Fitting a minibinder to a bacterial sorbosone dehydrogenase family protein

The most distinctive residue of this site is a phenylalanine on one of the target's strands, its ring lying where two helices of the binder meet the surface. The target is a bacterial glucose/sorbosone dehydrogenase domain-containing protein, possibly just one domain of it, and the binder is an 85-residue miniprotein. Every structure here is computed, and every change in binding is a prediction rather than a measurement.

Target sequence: MLAKQNAPDESIVGSVAYSFGIAPRITGFIFLTNMGKLYKLENKNPRTLGEKIEPAGQIADKNNFITFTRTTYGDDISQFFIAVTRTGEVFTSPDLNTWTAKDSVPIKK

Starting binder: DNEDKFDYEKVLDAAFDLLKYLGSLTEDSVEIILNTIGSSMLESLSKSEVRKVFKSQEPRFKDNPDLHKVYLRTFKRFERYMDNN

Predicted structure:
Amino acid sequence: MLAKQNAPDESIVGSVAYSFGIAPRITGFIFLTNMGKLYKLENKNPRTLGEKIEPAGQIADKNNFITFTRTTYGDDISQFFIAVTRTGEVFTSPDLNTWTAKDSVPIKK
Amino acid sequence: DNEDKFDYEKVLDAAFDLLKYLGSLTEDSVEIILNTIGSSMLESLSKSEVRKVFKSQEPRFKDNPDLHKVYLRTFKRFERYMDNN
């Protein structure tokens, strides 16, 4: 049965598990699409996962995102999330809410 | 202590519902979902629990041979990893 009314033009390009805080500790999964949209599945309390995916904003109004990662440094004390476009544009966020565009990484030929 | 545990079957249900919402149930998207959730399971569950959750997902793919192959290949990679670690 063909229930879909539109051809796919938005896809998941990356996803990460995240954890913020200590008391309370907020955990979940977040998914990035090629259109820069974020969707999350976040625990509503420390012992249960939320039952429904929620929109979590948009990094930027672009259609060429290709990478989404979480990284840590300083002995895992600090973390940030990185999203990159096909043209080398880089966006970072420490909290998945506020995104900062960084200078593009130079790509040699 | 269960404060870091997920109900992984519900997580997978929600993730695949997202793929349906986006209209993008593709081989790449399925593999991304299974790899992300599978890696989280390895950190939290016993090997037998991981196998149980993966096995519960097979009916989702049986009507699509291409996606079923991705599921089987991914599950076998996790089984091989668990057998060697």

That phenylalanine is the target's Phe29. With Ile12, Phe31, Tyr39, Leu41, Leu49 and Ile53, it forms a broad hydrophobic patch. The binder's first helix lays Phe6, Val11, Ala14, Ala15, Leu18, Leu19, Tyr21 and Leu22 across it, while Asp4 forms a salt bridge with target Arg25. After a short loop, the second helix adds Ile32, Ile33, Thr36, Ile37 and Ser40. Each round mutates the best design so far, initially this one.

We begin with K20M, and predicted affinity stays about level. Neither lysine nor methionine at this first-helix position holds on to the target. Elsewhere, binder Ile33 picks up target Ile12, and binder Ser24 loses its hydrogen bond to the backbone of target Glu10. The lysine stays.

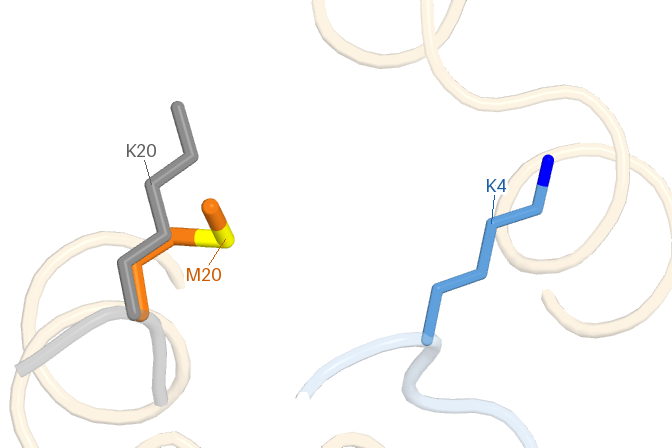
K20M near target Lys4, with the old side chain gray, the new one orange and target residues blue, as in all the close-ups. Here and below, any dashes link polar atoms that lie close in one sampled model; the text counts only contacts that most of the models share.

Relative to the best design so far, F6Y+L22I makes a far poorer predicted binder. Binder Phe6 had rested against target Thr27, Gly28, Phe29, Asn43 and Leu49, and binder Leu22 against Glu10, Ile12 and Tyr39. The variant cannot be placed reliably on the target, so we have no new contacts to read and cannot divide the blame. Both mutations are dropped.

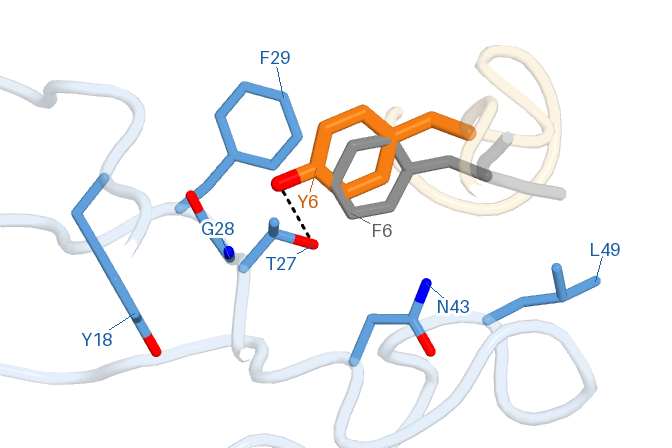
F6Y with target Tyr18, Thr27, Gly28, Phe29, Asn43 and Leu49.

F6L is predicted to leave the binder weaker. Of the ring's target partners, leucine keeps only Phe29. Binder Ala14 also loses target Ile53, and binder Thr36 loses Phe29. In this pose the smaller side chain seems to give up packing with nothing in return, and we keep Phe6.

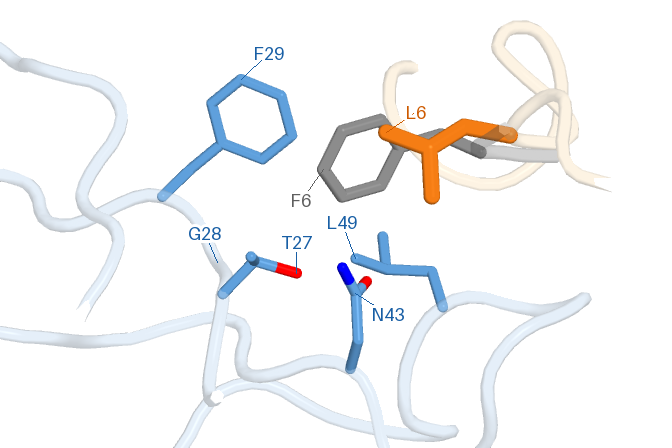
F6L with target Thr27, Gly28, Phe29, Asn43 and Leu49.

With D7S, predicted affinity goes down. Binder Asp7, in the first helix, only grazes target Leu49, whereas serine settles against it. However, neighbouring Phe6 comes away from target Thr27, Gly28 and Phe29. The short side chain may make its contact at the cost of shifting this end of the helix. It is not kept.

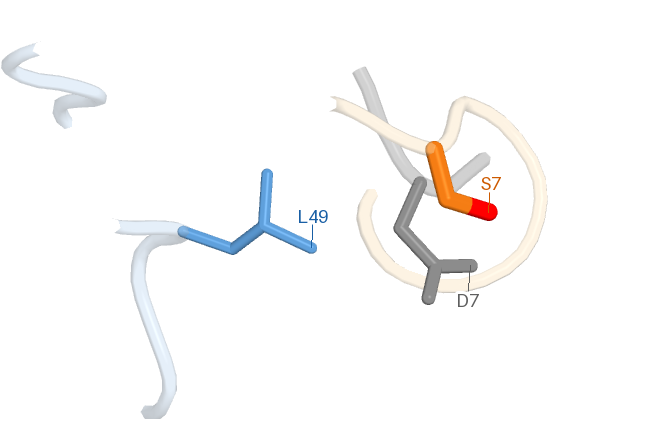
D7S with target Leu49.

L18F gives a much poorer binder in the prediction. Binder Leu18 sits in the middle of the patch, among target Ile12, Phe31, Tyr39 and Ile53, and phenylalanine holds only Tyr39 and Ile53. Binder Ala14 loses target Ile53, and binder Leu22 loses Glu10. I read this as a matter of shape, with a rigid ring unable to enter the space that leucine fills. Leu18 stays.

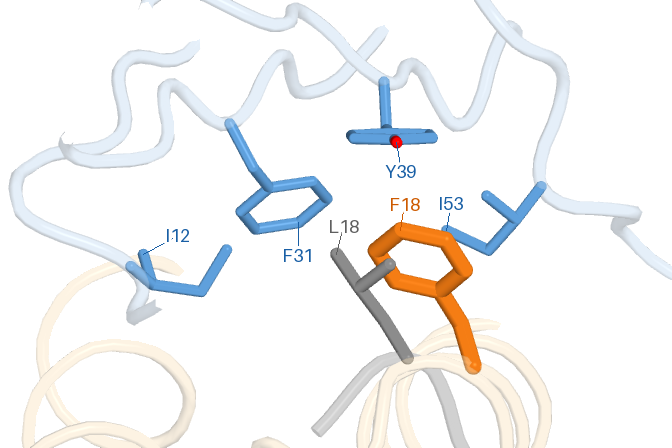
L18F with target Ile12, Phe31, Tyr39 and Ile53.

Against the best design so far, F6D is predicted to leave binding essentially unchanged. Aspartate makes no lasting contact, but binder Tyr8 now reaches target Leu49 and binder Lys10 reaches target Glu51. The helix apparently finds a compensating arrangement that it did not find with leucine, so the ring is not indispensable. With no gain, we retain Phe6.

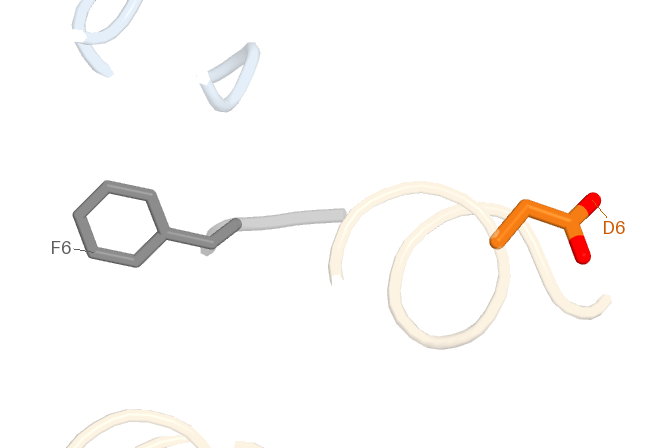
F6D, with the old binder laid onto the new pose and no target residue close enough to be drawn.

Predicted affinity falls sharply with L19F. Binder Leu19 touches only target Ile12, and phenylalanine extends that to Phe31 and Tyr39. Yet binder Ala14 loses Ile53 and binder Leu22 loses Glu10, just as with L18F. The ring probably wedges the helix out of its seat, a reminder that added contacts need not mean a better fit. We discard it.

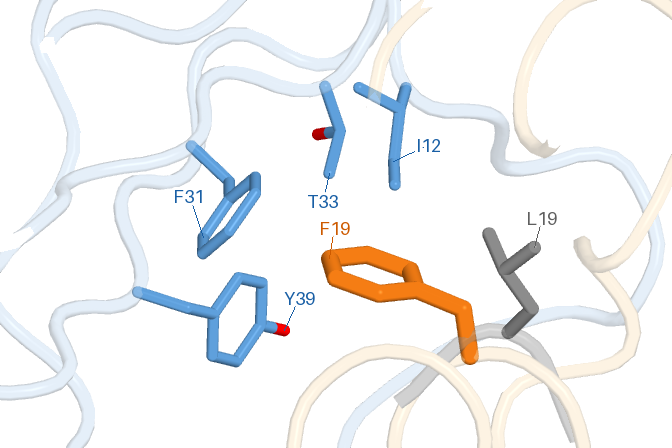
L19F with target Ile12, Phe31, Thr33 and Tyr39.

V11A+A14K makes a poorer predicted binder. Binder Val11 had nestled among target Phe29, Leu41 and Leu49, while alanine merely brushes the leucines. Lys14 keeps the old alanine's contacts with target Leu41 and Ile53, adds Leu49 and hydrogen-bonds to the backbone of Glu51. Binder Ser29 gains a bond to the backbone of target Ile12, and binder Phe6 loses Thr27 and Gly28. I suspect the lost valine packing, though the pair does not isolate it. Neither mutation is kept.

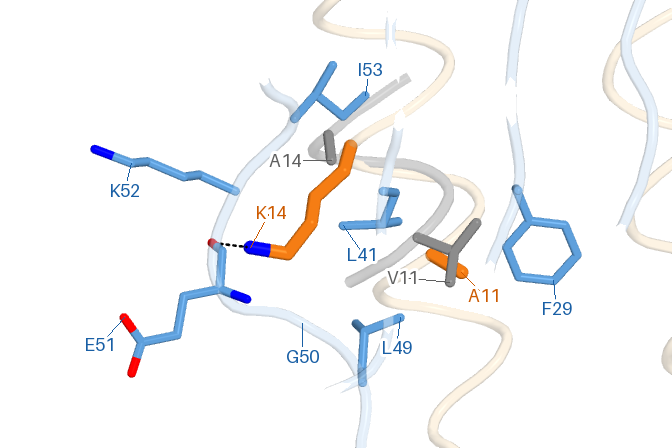
V11A+A14K with target Phe29, Leu41, Leu49, Gly50, Glu51, Lys52 and Ile53.

A14R is predicted to leave the binder about as good as before. Arginine preserves the packing on target Leu41 and Ile53 and adds a hydrogen bond to the Glu51 backbone. There is evidently room for a long side chain, but the bond may only repay the cost of ordering it. The design is unchanged.

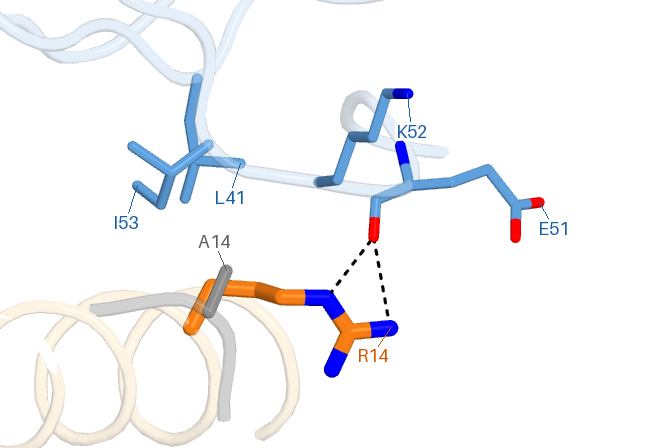
A14R with target Leu41, Glu51, Lys52 and Ile53.

With K20R+L22I, predicted affinity drops steeply. Binder position 20 still has no stable partner. Ile22 keeps target Ile12 but lets go of Glu10 and Tyr39, and binder Phe6 loses target Leu49. Isoleucine branches closer to the backbone than leucine and may lack the reach needed here. L22I has now appeared in two badly scoring pairs, which is suggestive, although it has not been tested alone. We drop both.

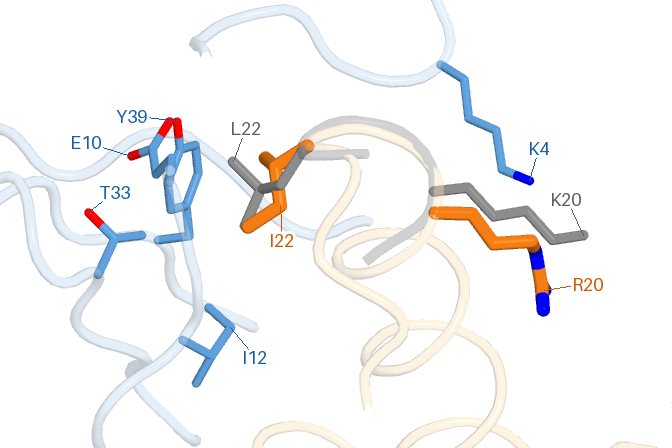
K20R+L22I with target Lys4, Glu10, Ile12, Thr33 and Tyr39.

Relative to the best design so far, K20F+G23F makes a far poorer predicted binder. Binder Lys20 had no regular partner, and Gly23, in the loop between the helices, just skimmed target Pro8. No dependable complex emerges for the variant. The turn may need glycine's flexibility or small size, but the two rings cannot be judged separately, and neither is kept.

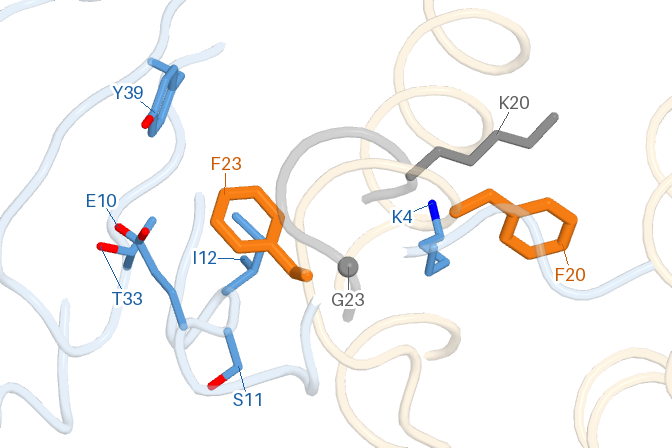
K20F+G23F laid onto the earlier design's pose, with target Lys4, Glu10, Ser11, Ile12, Thr33 and Tyr39.

D28R+S29P is predicted to leave us a better binder. The contacts do not explain it. Binder position 28 has no persistent partner before or after, Pro29 brushes target Ser11 and Ile12 as serine did, and binder Ser24 loses its bond to the Glu10 backbone. Proline may steady the start of the second helix, or the charge reversal may suit a target with Asp9 and Glu10 at the site. The pair is carried forward.

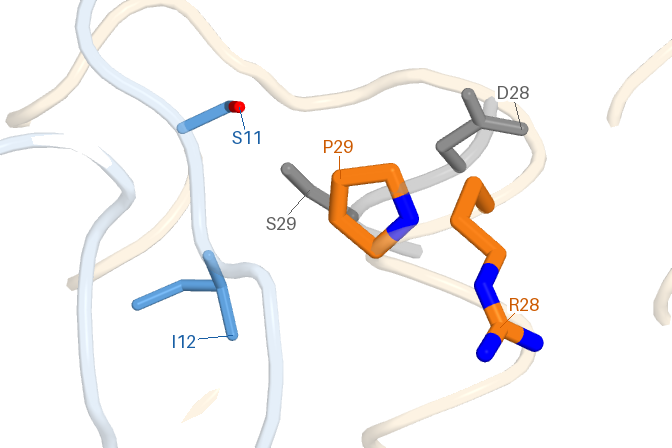
D28R+S29P with target Ser11 and Ile12.

Predicted affinity rises with D4Y. In the current design, binder Asp4 no longer holds its original salt bridge or any other steady contact. Tyrosine lies against target Asn43, Asn45 and Pro46, although binder Phe6 loses Leu49. A broad ring with a polar tip plausibly suits this partly polar loop and anchors the start of the helix. We keep it.

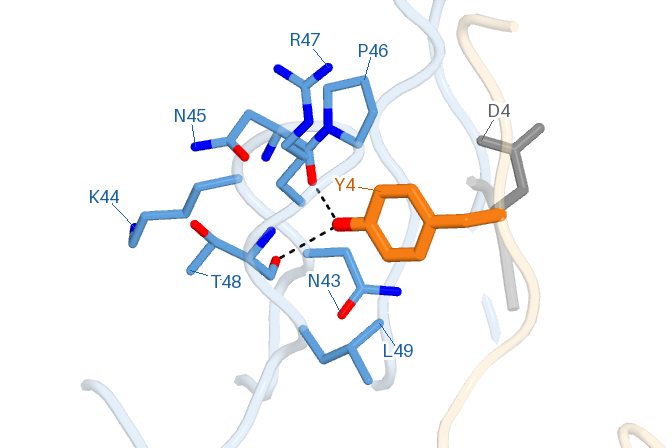
D4Y with target Asn43, Lys44, Asn45, Pro46, Arg47, Thr48 and Leu49.

K5R+S40T makes a poorer binder in the prediction. Binder Arg5 grazes target Leu49 as lysine did, and now Asn43 too, while Thr40 in the second helix rests on target Phe29 as serine did. Such similar contacts offer no clear reason for the loss, and we revert both.

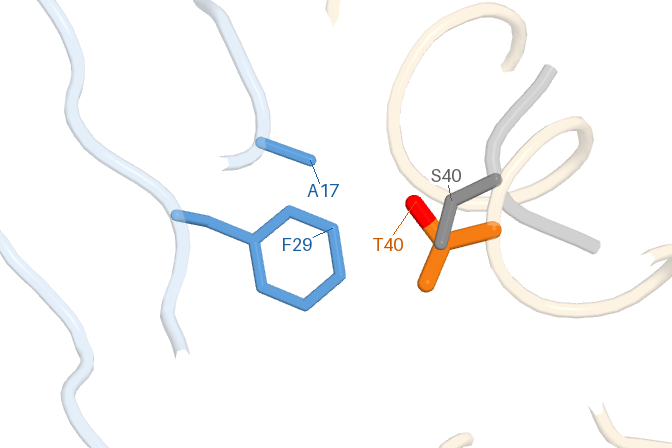
S40T with target Ala17 and Phe29.

Against the best design so far, D7Q is predicted to strengthen binding. Glutamine turns aspartate's glancing touch on target Leu49 into proper packing, and binder Val11 regains target Leu41. Serine also removed the charge and reached Leu49, yet did worse, albeit in an earlier design. The advantage may therefore be glutamine's length, which lets it get there without disturbing the helix. It joins the design.

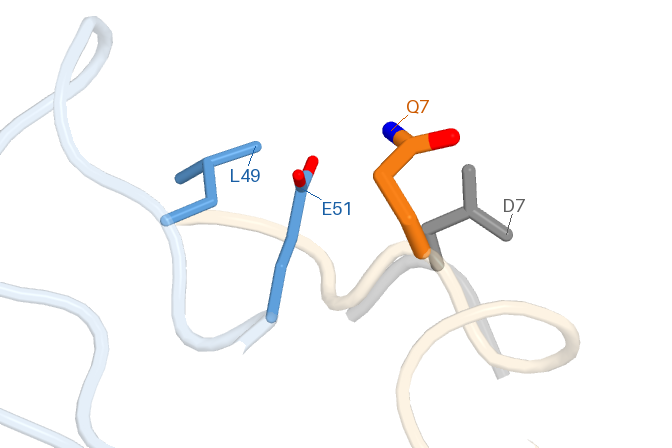
D7Q with target Leu49 and Glu51.

With A14R+L19V, predicted affinity goes up. Binder position 14 trades target Leu41 for Glu51 and Ile53, and Val19 only skims Ile12, where leucine had packed. Binder Leu18 regains target Ile12, Leu22 reaches Thr33, and Arg28 hydrogen-bonds to the backbone of Val13. Binder Lys10 loses its packing and salt bridge with target Glu51, and binder Ile33 loses Phe31. A smaller residue at 19 may let the helix settle, which would fit the damage done by phenylalanine. But A14R was neutral in a different background, so valine cannot take sole credit. Both are kept.

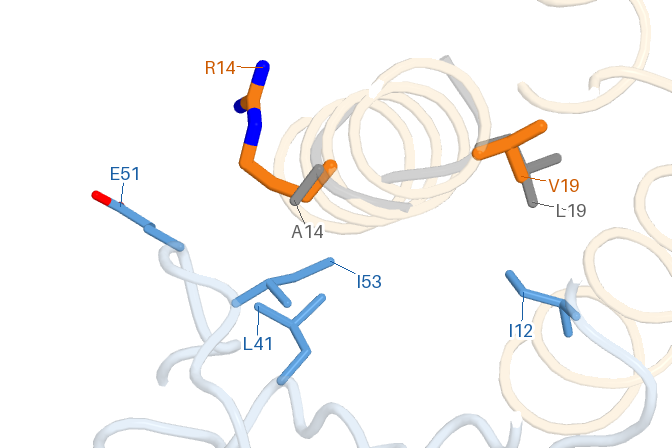
A14R+L19V with target Ile12, Leu41, Glu51 and Ile53.

The best design overall carries D4Y+D7Q+A14R+L19V+D28R+S29P. It is predicted to bind far better than the start, with a confidently modelled interface.

Final binder: DNEYKFQYEKVLDRAFDLVKYLGSLTERPVEIILNTIGSSMLESLSKSEVRKVFKSQEPRFKDNPDLHKVYLRTFKRFERYMDNN

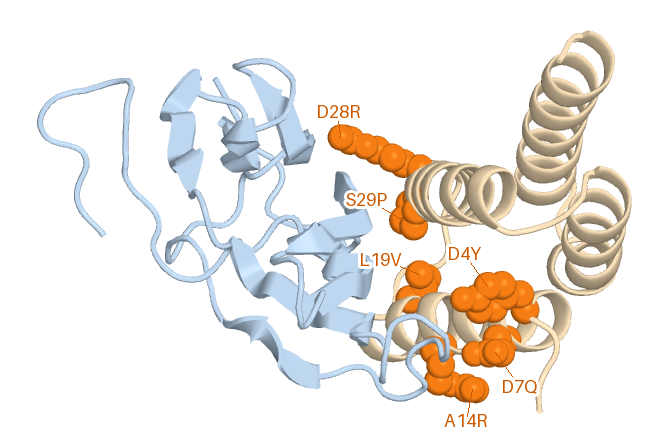
The final complex, with the target pale blue, the binder pale orange and the side chains that differ from the start as orange spheres.

The predictions favor a closely fitted hydrophobic core. That means valine at binder position 11 against target Phe29, Leu41 and Leu49, and leucines at 18 and 22 between Ile12 and Tyr39, with Ala15 on Phe31 and Tyr21 on Tyr39. From the second helix, Ile32 covers the target from Ile12 to Ser15, Thr36 hydrogen-bonds to Ser15, and Thr36, Ile37 and Ser40 gather around Phe29.

At the rim, they favor long side chains that can both pack and hydrogen-bond. In the final model, binder Tyr4 bonds to the backbone of target Pro46, Gln7 to that of Leu49, and Arg28, beside Pro29, to those of Val13 and Ile66. Arg14 lies along target Glu51 and Ile53, accompanied by a small residue at binder position 19. The predictions argue against phenylalanine at 18 or 19, leucine at 6 and serine at 7. Less certainly, since these were tried only in pairs, they also discourage alanine at 11, isoleucine at 22 and bulk at Gly23.